Scientist: The target is acyl carrier protein from Pseudomonadota: MSEQQVFEHISTIVTRILSDKGQSPATLTPSTELLGGGVGIDSLDLAMLVRELEEVMGFDPFENGFIEFRTAGELAKLYVR

The starting design is a 67-residue minibinder: MSAEEVLKLMREVFGDKISSLARLVILFYIADGGEDEEELLEKVREKFPEDYEELKEYIERFFKELQ

Backbone model:
Amino acid sequence: MSEQQVFEHISTIVTRILSDKGQSPATLTPSTELLGGGVGIDSLDLAMLVRELEEVMGFDPFENGFIEFRTAGELAKLYVR
Amino acid sequence: MSAEEVLKLMREVFGDKISSLARLVILFYIADGGEDEEELLEKVREKFPEDYEELKEYIERFFKELQ
Repeated sequence: MSEQQVFEHISTIVTRILSDKGQSPATLTPSTELLGGGVGIDSLDLAMLVRELEEVMGFDPFENGFIEFRTAGELAKLYVR
Repeated sequence: MSAEEVLKLMREVFGDKISSLARLVILFYIADGGEDEEELLEKVREKFPEDYEELKEYIERFFKELQ
């Protein structure tokens, strides 16, 4: 799966999470910061996002240690093999 | 506590026997500055109600090992 395809999954999941919280959808770009960037998701929402990505992609990129990320694009790169 | 320290402690306490969801929940909560076990339990009960009983066991054990 390409980095762009992963990013589109991230965007879709974040939009759904925000909708479930009754918040306006955010327009994400690869440079959008996921926490503290005005998106409106918290750390538990981020855990939900990563859990759903793991289900889609079939692996956990954090299994062997934390790989730092801040933006949606950086998160997407962790799933590109 | 850093994300690396959290993952190291989780490996020491749980080995490979912690679920992916429990690992992510604990990791991101503490890495974002969370310190309150009761707060975390309340949040997971609300966001992950079907997983709550499993998550509770991991969260309680993890915070016990922090002491």

Where do they meet?

Colleague: The binder's second helix lies against a target helix bearing Ser43, Leu44, Leu46, Ala47, Met48 and Val50. Beside this largely hydrophobic patch are the target's charged Asp42, Asp45 and Arg51, and a loop stretch from Asp60 to Phe69. All structures and outcomes here are computed predictions about the interface, not measurements.

Scientist: Does F28L strengthen the binder's hold on the target?

Colleague: Yes, predicted binding is much stronger, making this the best design so far. In the binder's second helix, Phe28 touches the target's Ser43, Leu46, Ala47, Val50 and Phe69, while leucine keeps only Leu46 and Ala47. However, binder Ser20 trades its hydrogen bond to target Glu54 for one to Asp60, and both Ser20 and binder Arg23 now bond to the target's Phe62 backbone. The smaller side chain may let the helix settle against that loop.

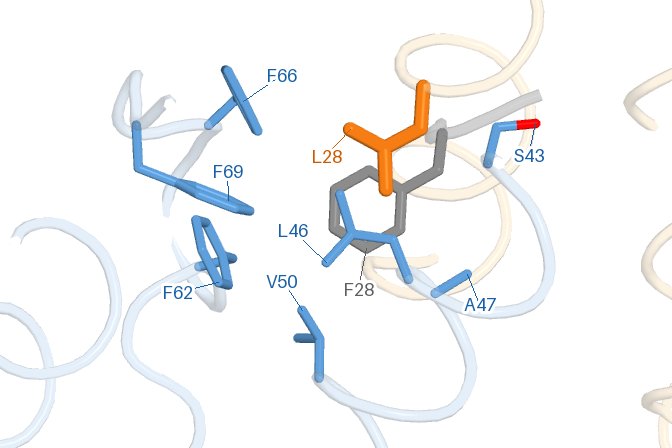
F28L, with the old side chain gray, the new one orange, and target residues including Leu46, Ala47 and Phe62 blue. Only one of the repeated predictions is pictured each time, with dashes for its possible hydrogen bonds; the text follows the consensus of the predictions, so the two can differ.

Scientist: If L28I were adopted next, would it be worth keeping?

Colleague: No, predicted binding declines sharply. Isoleucine still meets the target's Leu46 and Ala47 and adds Ser43, but binder Ser20 loses its hydrogen bonds to the loop. Branching close to the backbone probably seats the helix differently, so Leu28 stays.

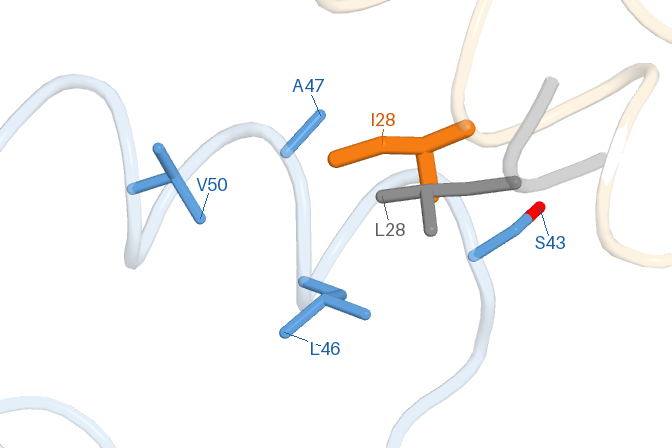
L28I beside target Ser43, Leu46, Ala47 and Val50.

Scientist: Tell me whether D32L hurts or helps binding.

Colleague: It hurts predicted binding badly. Either side chain at this second-helix position rests against the target's Leu35 and Ser43, so leucine finds no new partner, and binder Ser20 loses its bond to target Phe62. A polar residue may better suit this edge of the patch.

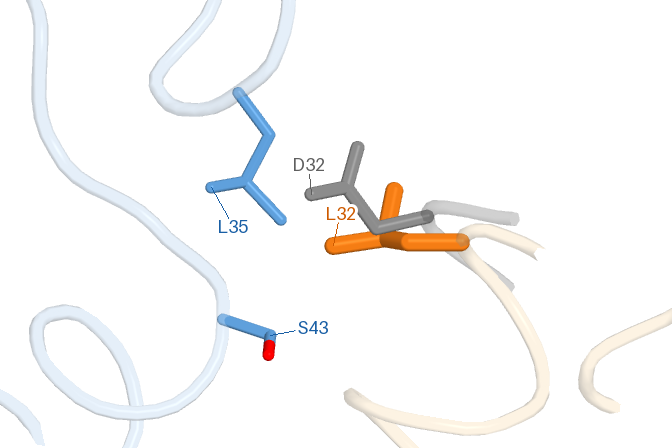
D32L beside target Leu35 and Ser43.

Scientist: I wonder whether L21Y makes this a weaker binder.

Colleague: Yes, it is predicted to be weaker. Leu21, in the binder's second helix, only grazes target Arg51. Tyrosine lies against Arg51 and Ala47 and hydrogen-bonds to the latter's backbone, but binder Leu24 and Phe48 lose contact with that alanine. The ring seems to crowd out its neighbours.

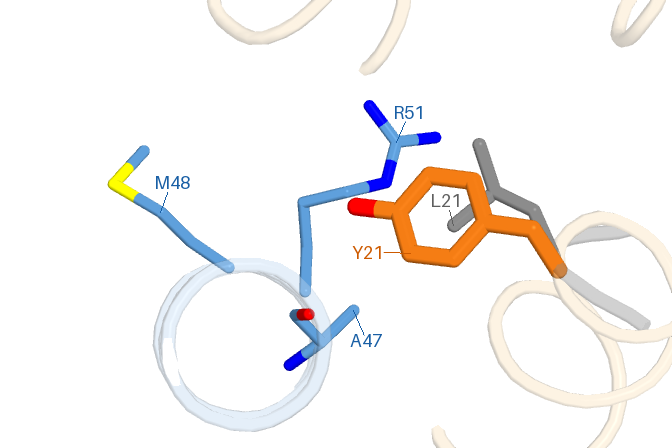
L21Y beside target Ala47, Met48 and Arg51.

Scientist: Does F48Y strengthen binding?

Colleague: No, modelled binding gets far weaker. From a binder loop, Phe48 nestles among the target's Leu44, Ala47, Met48 and Arg51. Tyrosine adds hydrogen bonds to the Leu44 and Met48 backbone but gives up Ala47, as does binder Leu24. Accommodating the hydroxyl apparently costs more than those bonds return.

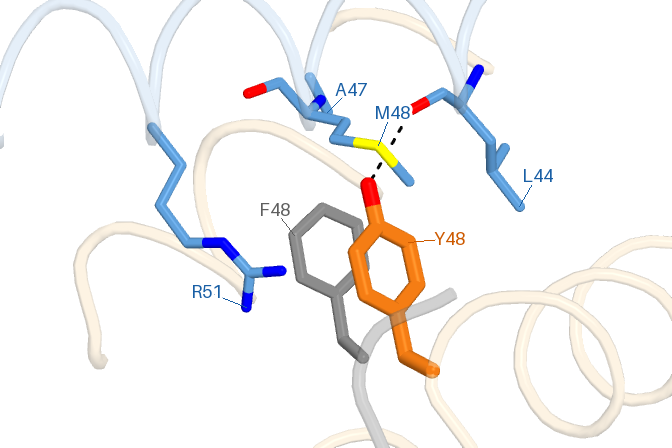
F48Y beside target Leu44, Ala47, Met48 and Arg51.

Scientist: Would V44L be worth keeping for binding purposes?

Colleague: No, predicted binding declines. The binder's Val44, in its third helix, hardly reaches the target's Leu44. Leucine closes that gap, but binder Phe48 loses its own contact there, suggesting competition for the same space.

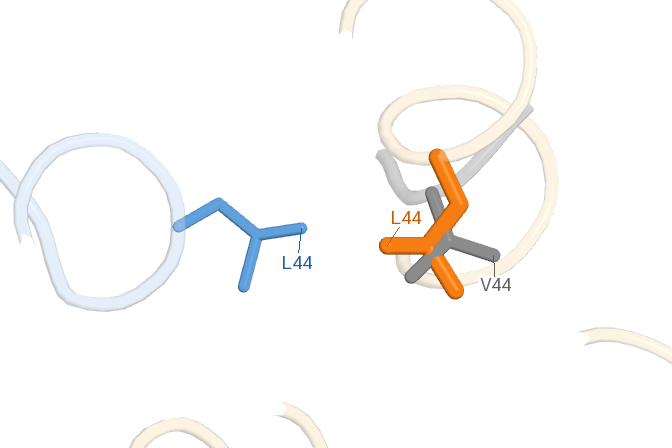
V44L beside the target's Leu44.

Scientist: Say whether R23K hurts or helps.

Colleague: It hurts greatly in the prediction. From the binder's second helix, Arg23 hydrogen-bonds to the target's Phe62 backbone and leans on Gly65, whereas lysine makes no lasting contact. The charge is unchanged, so arginine's reach and hydrogen-bonding guanidinium group probably matter.

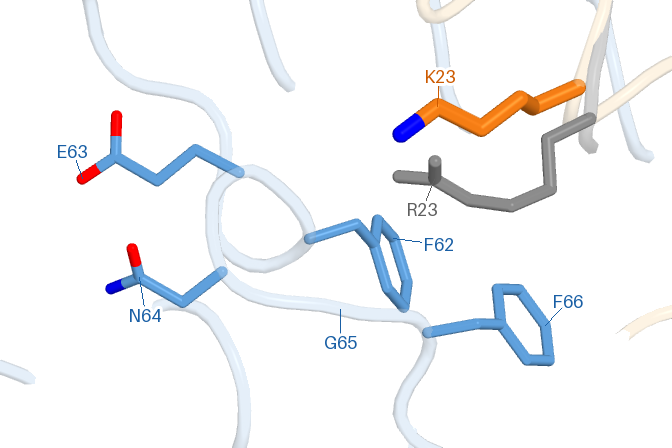
R23K beside the target loop from Phe62 to Phe66.

Scientist: Could you tell me whether F48W weakens the binder?

Colleague: Yes, expected binding is much weaker. Tryptophan retains the target's Leu44, Ala47 and Met48 but loses Arg51, and binder Ser20 and Arg23 lose their hydrogen bonds to the target loop. The larger ring may shift the whole binder.

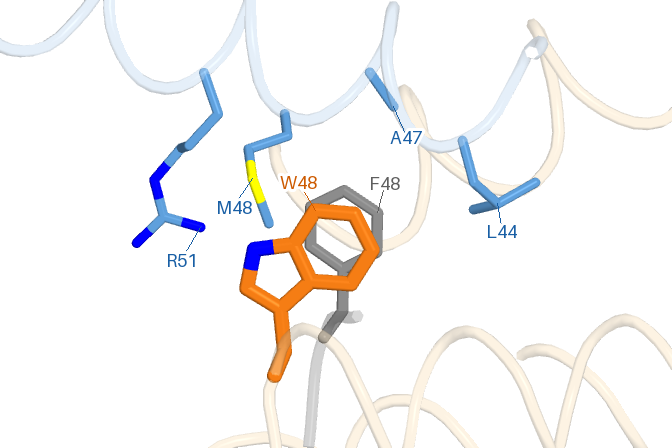
F48W beside target Leu44, Ala47, Met48 and Arg51.

Scientist: Does L27V tighten the binder's hold?

Colleague: Yes, it strengthens predicted binding and joins F28L in the best design so far. Both side chains touch target Phe66 from the second helix. With valine, binder Leu28 also reaches Phe66, and binder Arg23 adds a hydrogen bond to the target's Glu63 backbone. Less bulk plausibly lets the loop come closer.

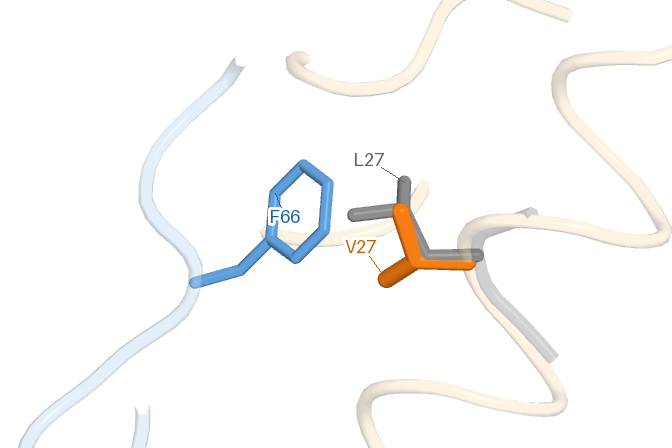
L27V beside target Phe66.

Scientist: If I30F were adopted, would it be worth keeping?

Colleague: Yes, computed binding improves, so it is carried forward with F28L and L27V. Neither residue at this second-helix position makes a persistent target contact, and binder Tyr29 and Leu40 ease away from target Leu44. The contacts don't explain the gain.

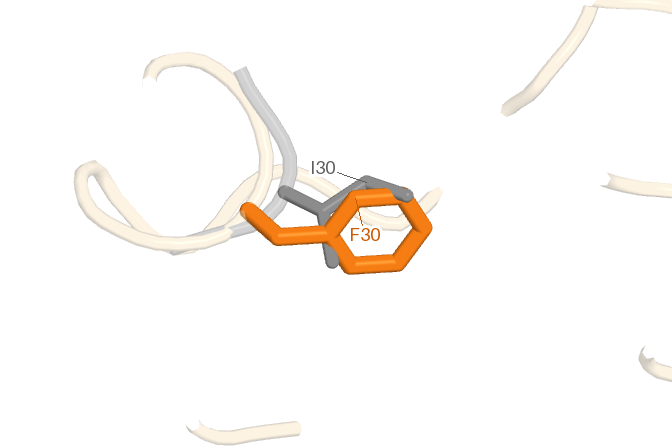
I30F, with no target residue near enough to be drawn.

Scientist: On this new background, does R23K hurt or help?

Colleague: It again hurts predicted binding severely. Arginine now bonds to the backbone of the target's Phe62 and Glu63 and rests on Gly65, while lysine merely brushes them. Positive charge alone appears insufficient.

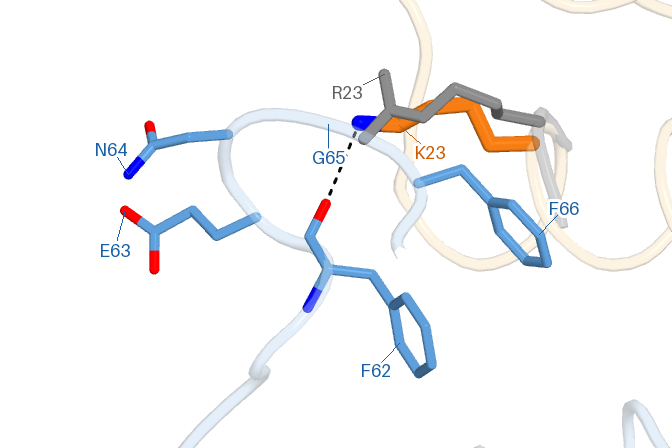
R23K beside target Phe62, Glu63, Asn64, Gly65 and Phe66.

Scientist: I wonder if Y29E makes the binder weaker.

Colleague: Yes, far weaker, as modelled. The binder's Tyr29, in the second helix, only skims the target's Ser43 and Leu44. Glutamate gains a hydrogen bond to Ser43, but the salt bridge from binder Lys43 to target Asp42 disappears, as does binder Phe48's contact with Leu44. An extra negative charge may be unwelcome near the target's aspartates, though losing the large ring could also matter.

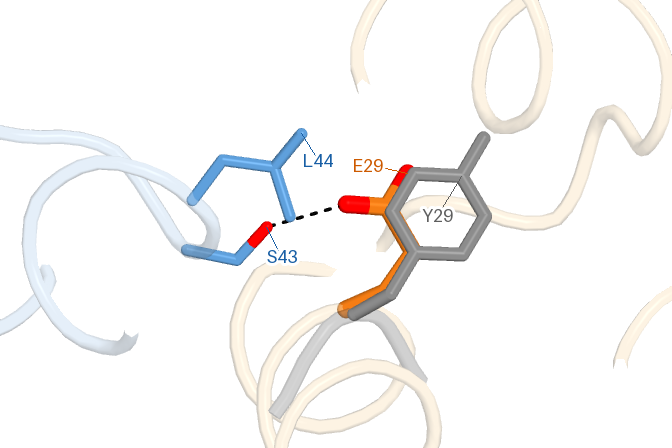
Y29E beside target Ser43 and Leu44.

Scientist: Does L24F strengthen the hold on the target?

Colleague: No, predicted binding falls steeply. Leu24, in the binder's second helix, spans the target's Ala47, Val50 and Phe66. Phenylalanine picks up Phe62 and Phe69 but leaves Ala47, and binder Arg23 loses its bond to target Glu63. The added bulk likely disturbs the fit between the target's helix and loop.

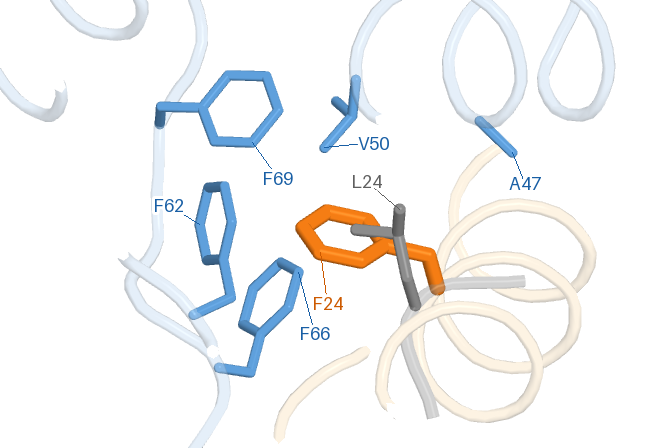
L24F beside target Ala47, Val50, Phe62, Phe66 and Phe69.

Scientist: Would the Y29H replacement be worth adopting?

Colleague: No, computed binding declines a great deal. Histidine keeps only a faint touch on target Ser43, which binder Leu28 now meets too. Since this usually neutral residue fares poorly as well, charge may not be the whole story for glutamate. Tyrosine's larger ring perhaps supports the surrounding side chains.

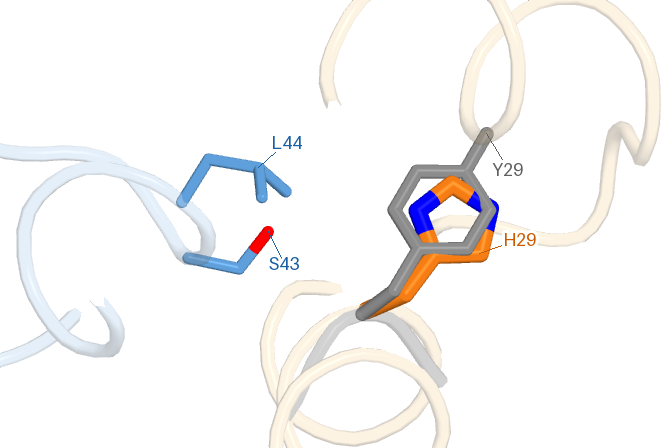
Y29H beside target Ser43 and Leu44.

Scientist: Say whether D51W hurts or helps binding.

Colleague: Neither, in the prediction, so the best design so far keeps Asp51. That residue, in the binder's fourth helix, forms a salt bridge with target Arg51, which tryptophan scarcely touches. The bridge seems to contribute little, as is common for pairs exposed to water.

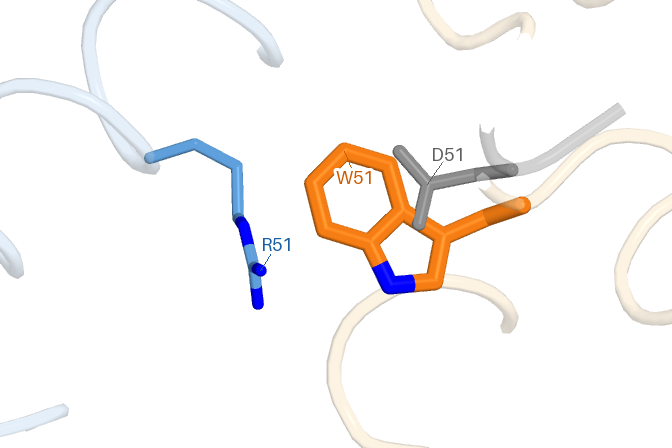
D51W beside target Arg51.

Scientist: Might R23T make this a weaker binder?

Colleague: Yes, predicted binding is weaker. Threonine gives up the bonds to the target's Phe62 and Glu63 and just grazes Phe66, which binder Leu28 no longer packs against. Like lysine, it presumably cannot reproduce arginine's grip on the backbone.

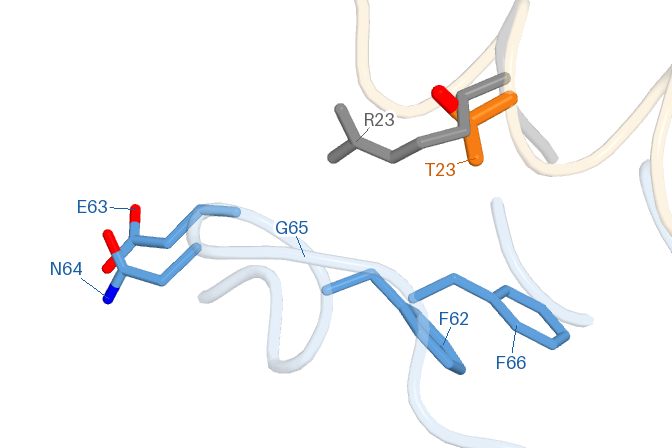
R23T beside the target loop from Phe62 to Phe66.

Scientist: Does D51E strengthen binding?

Colleague: No, modelled binding stays roughly where it is, and this step is not carried forward. Glutamate preserves the salt bridge to target Arg51 with a longer side chain. Together with the tryptophan result, that suggests a tolerant position.

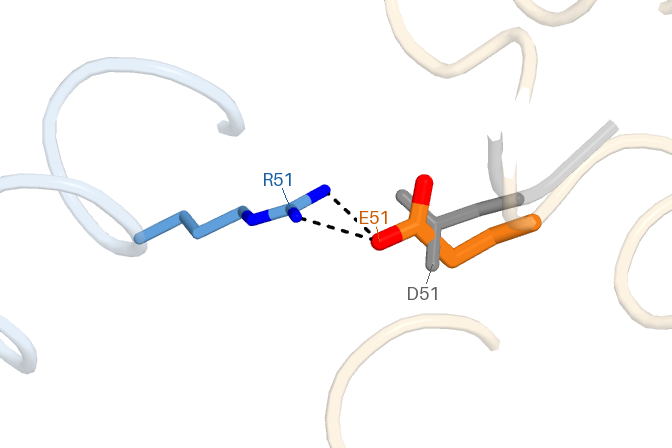
D51E beside target Arg51.

Scientist: Which design is best overall?

Colleague: The one with L27V+F28L+I30F, which has a confidently modelled interface and is predicted to bind far better than the start: MSAEEVLKLMREVFGDKISSLARLVIVLYFADGGEDEEELLEKVREKFPEDYEELKEYIERFFKELQ

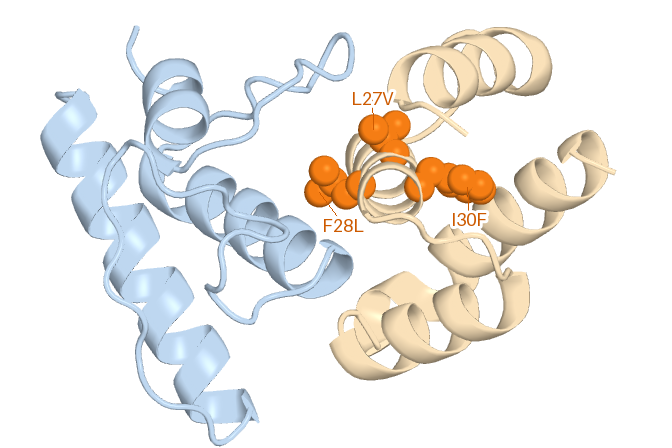
The whole final complex, with the target pale blue, the binder pale orange and the side chains changed by L27V+F28L+I30F as orange spheres.

Scientist: What does this target want from a binder?

Colleague: The predictions favor a helix with modestly sized aliphatic side chains: binder Leu24, Val27 and Leu28, together covering the target's Leu46, Ala47, Val50 and Phe66. They also favor hydrogen bonds to the target loop, from binder Arg23 to the Phe62 and Glu63 backbone and from binder Ser20 to Asp60. A plain phenyl ring at binder position 48 suits the target's Leu44, Ala47 and Met48.

Around that core, the binder does best with Tyr29, Phe30 and Asp32, though direct contacts say little about why. Its Lys43 and Lys47 pair with the target's Asp42 and Asp45, but no replacement tests them, and its position 51 tolerates change.

The predictions argue against extra bulk at binder positions 21, 24, 44 and 48, phenylalanine or isoleucine at 28, and lysine or threonine at 23. On this surface, a new local contact tends not to pay when it costs existing packing or a hydrogen bond to the loop.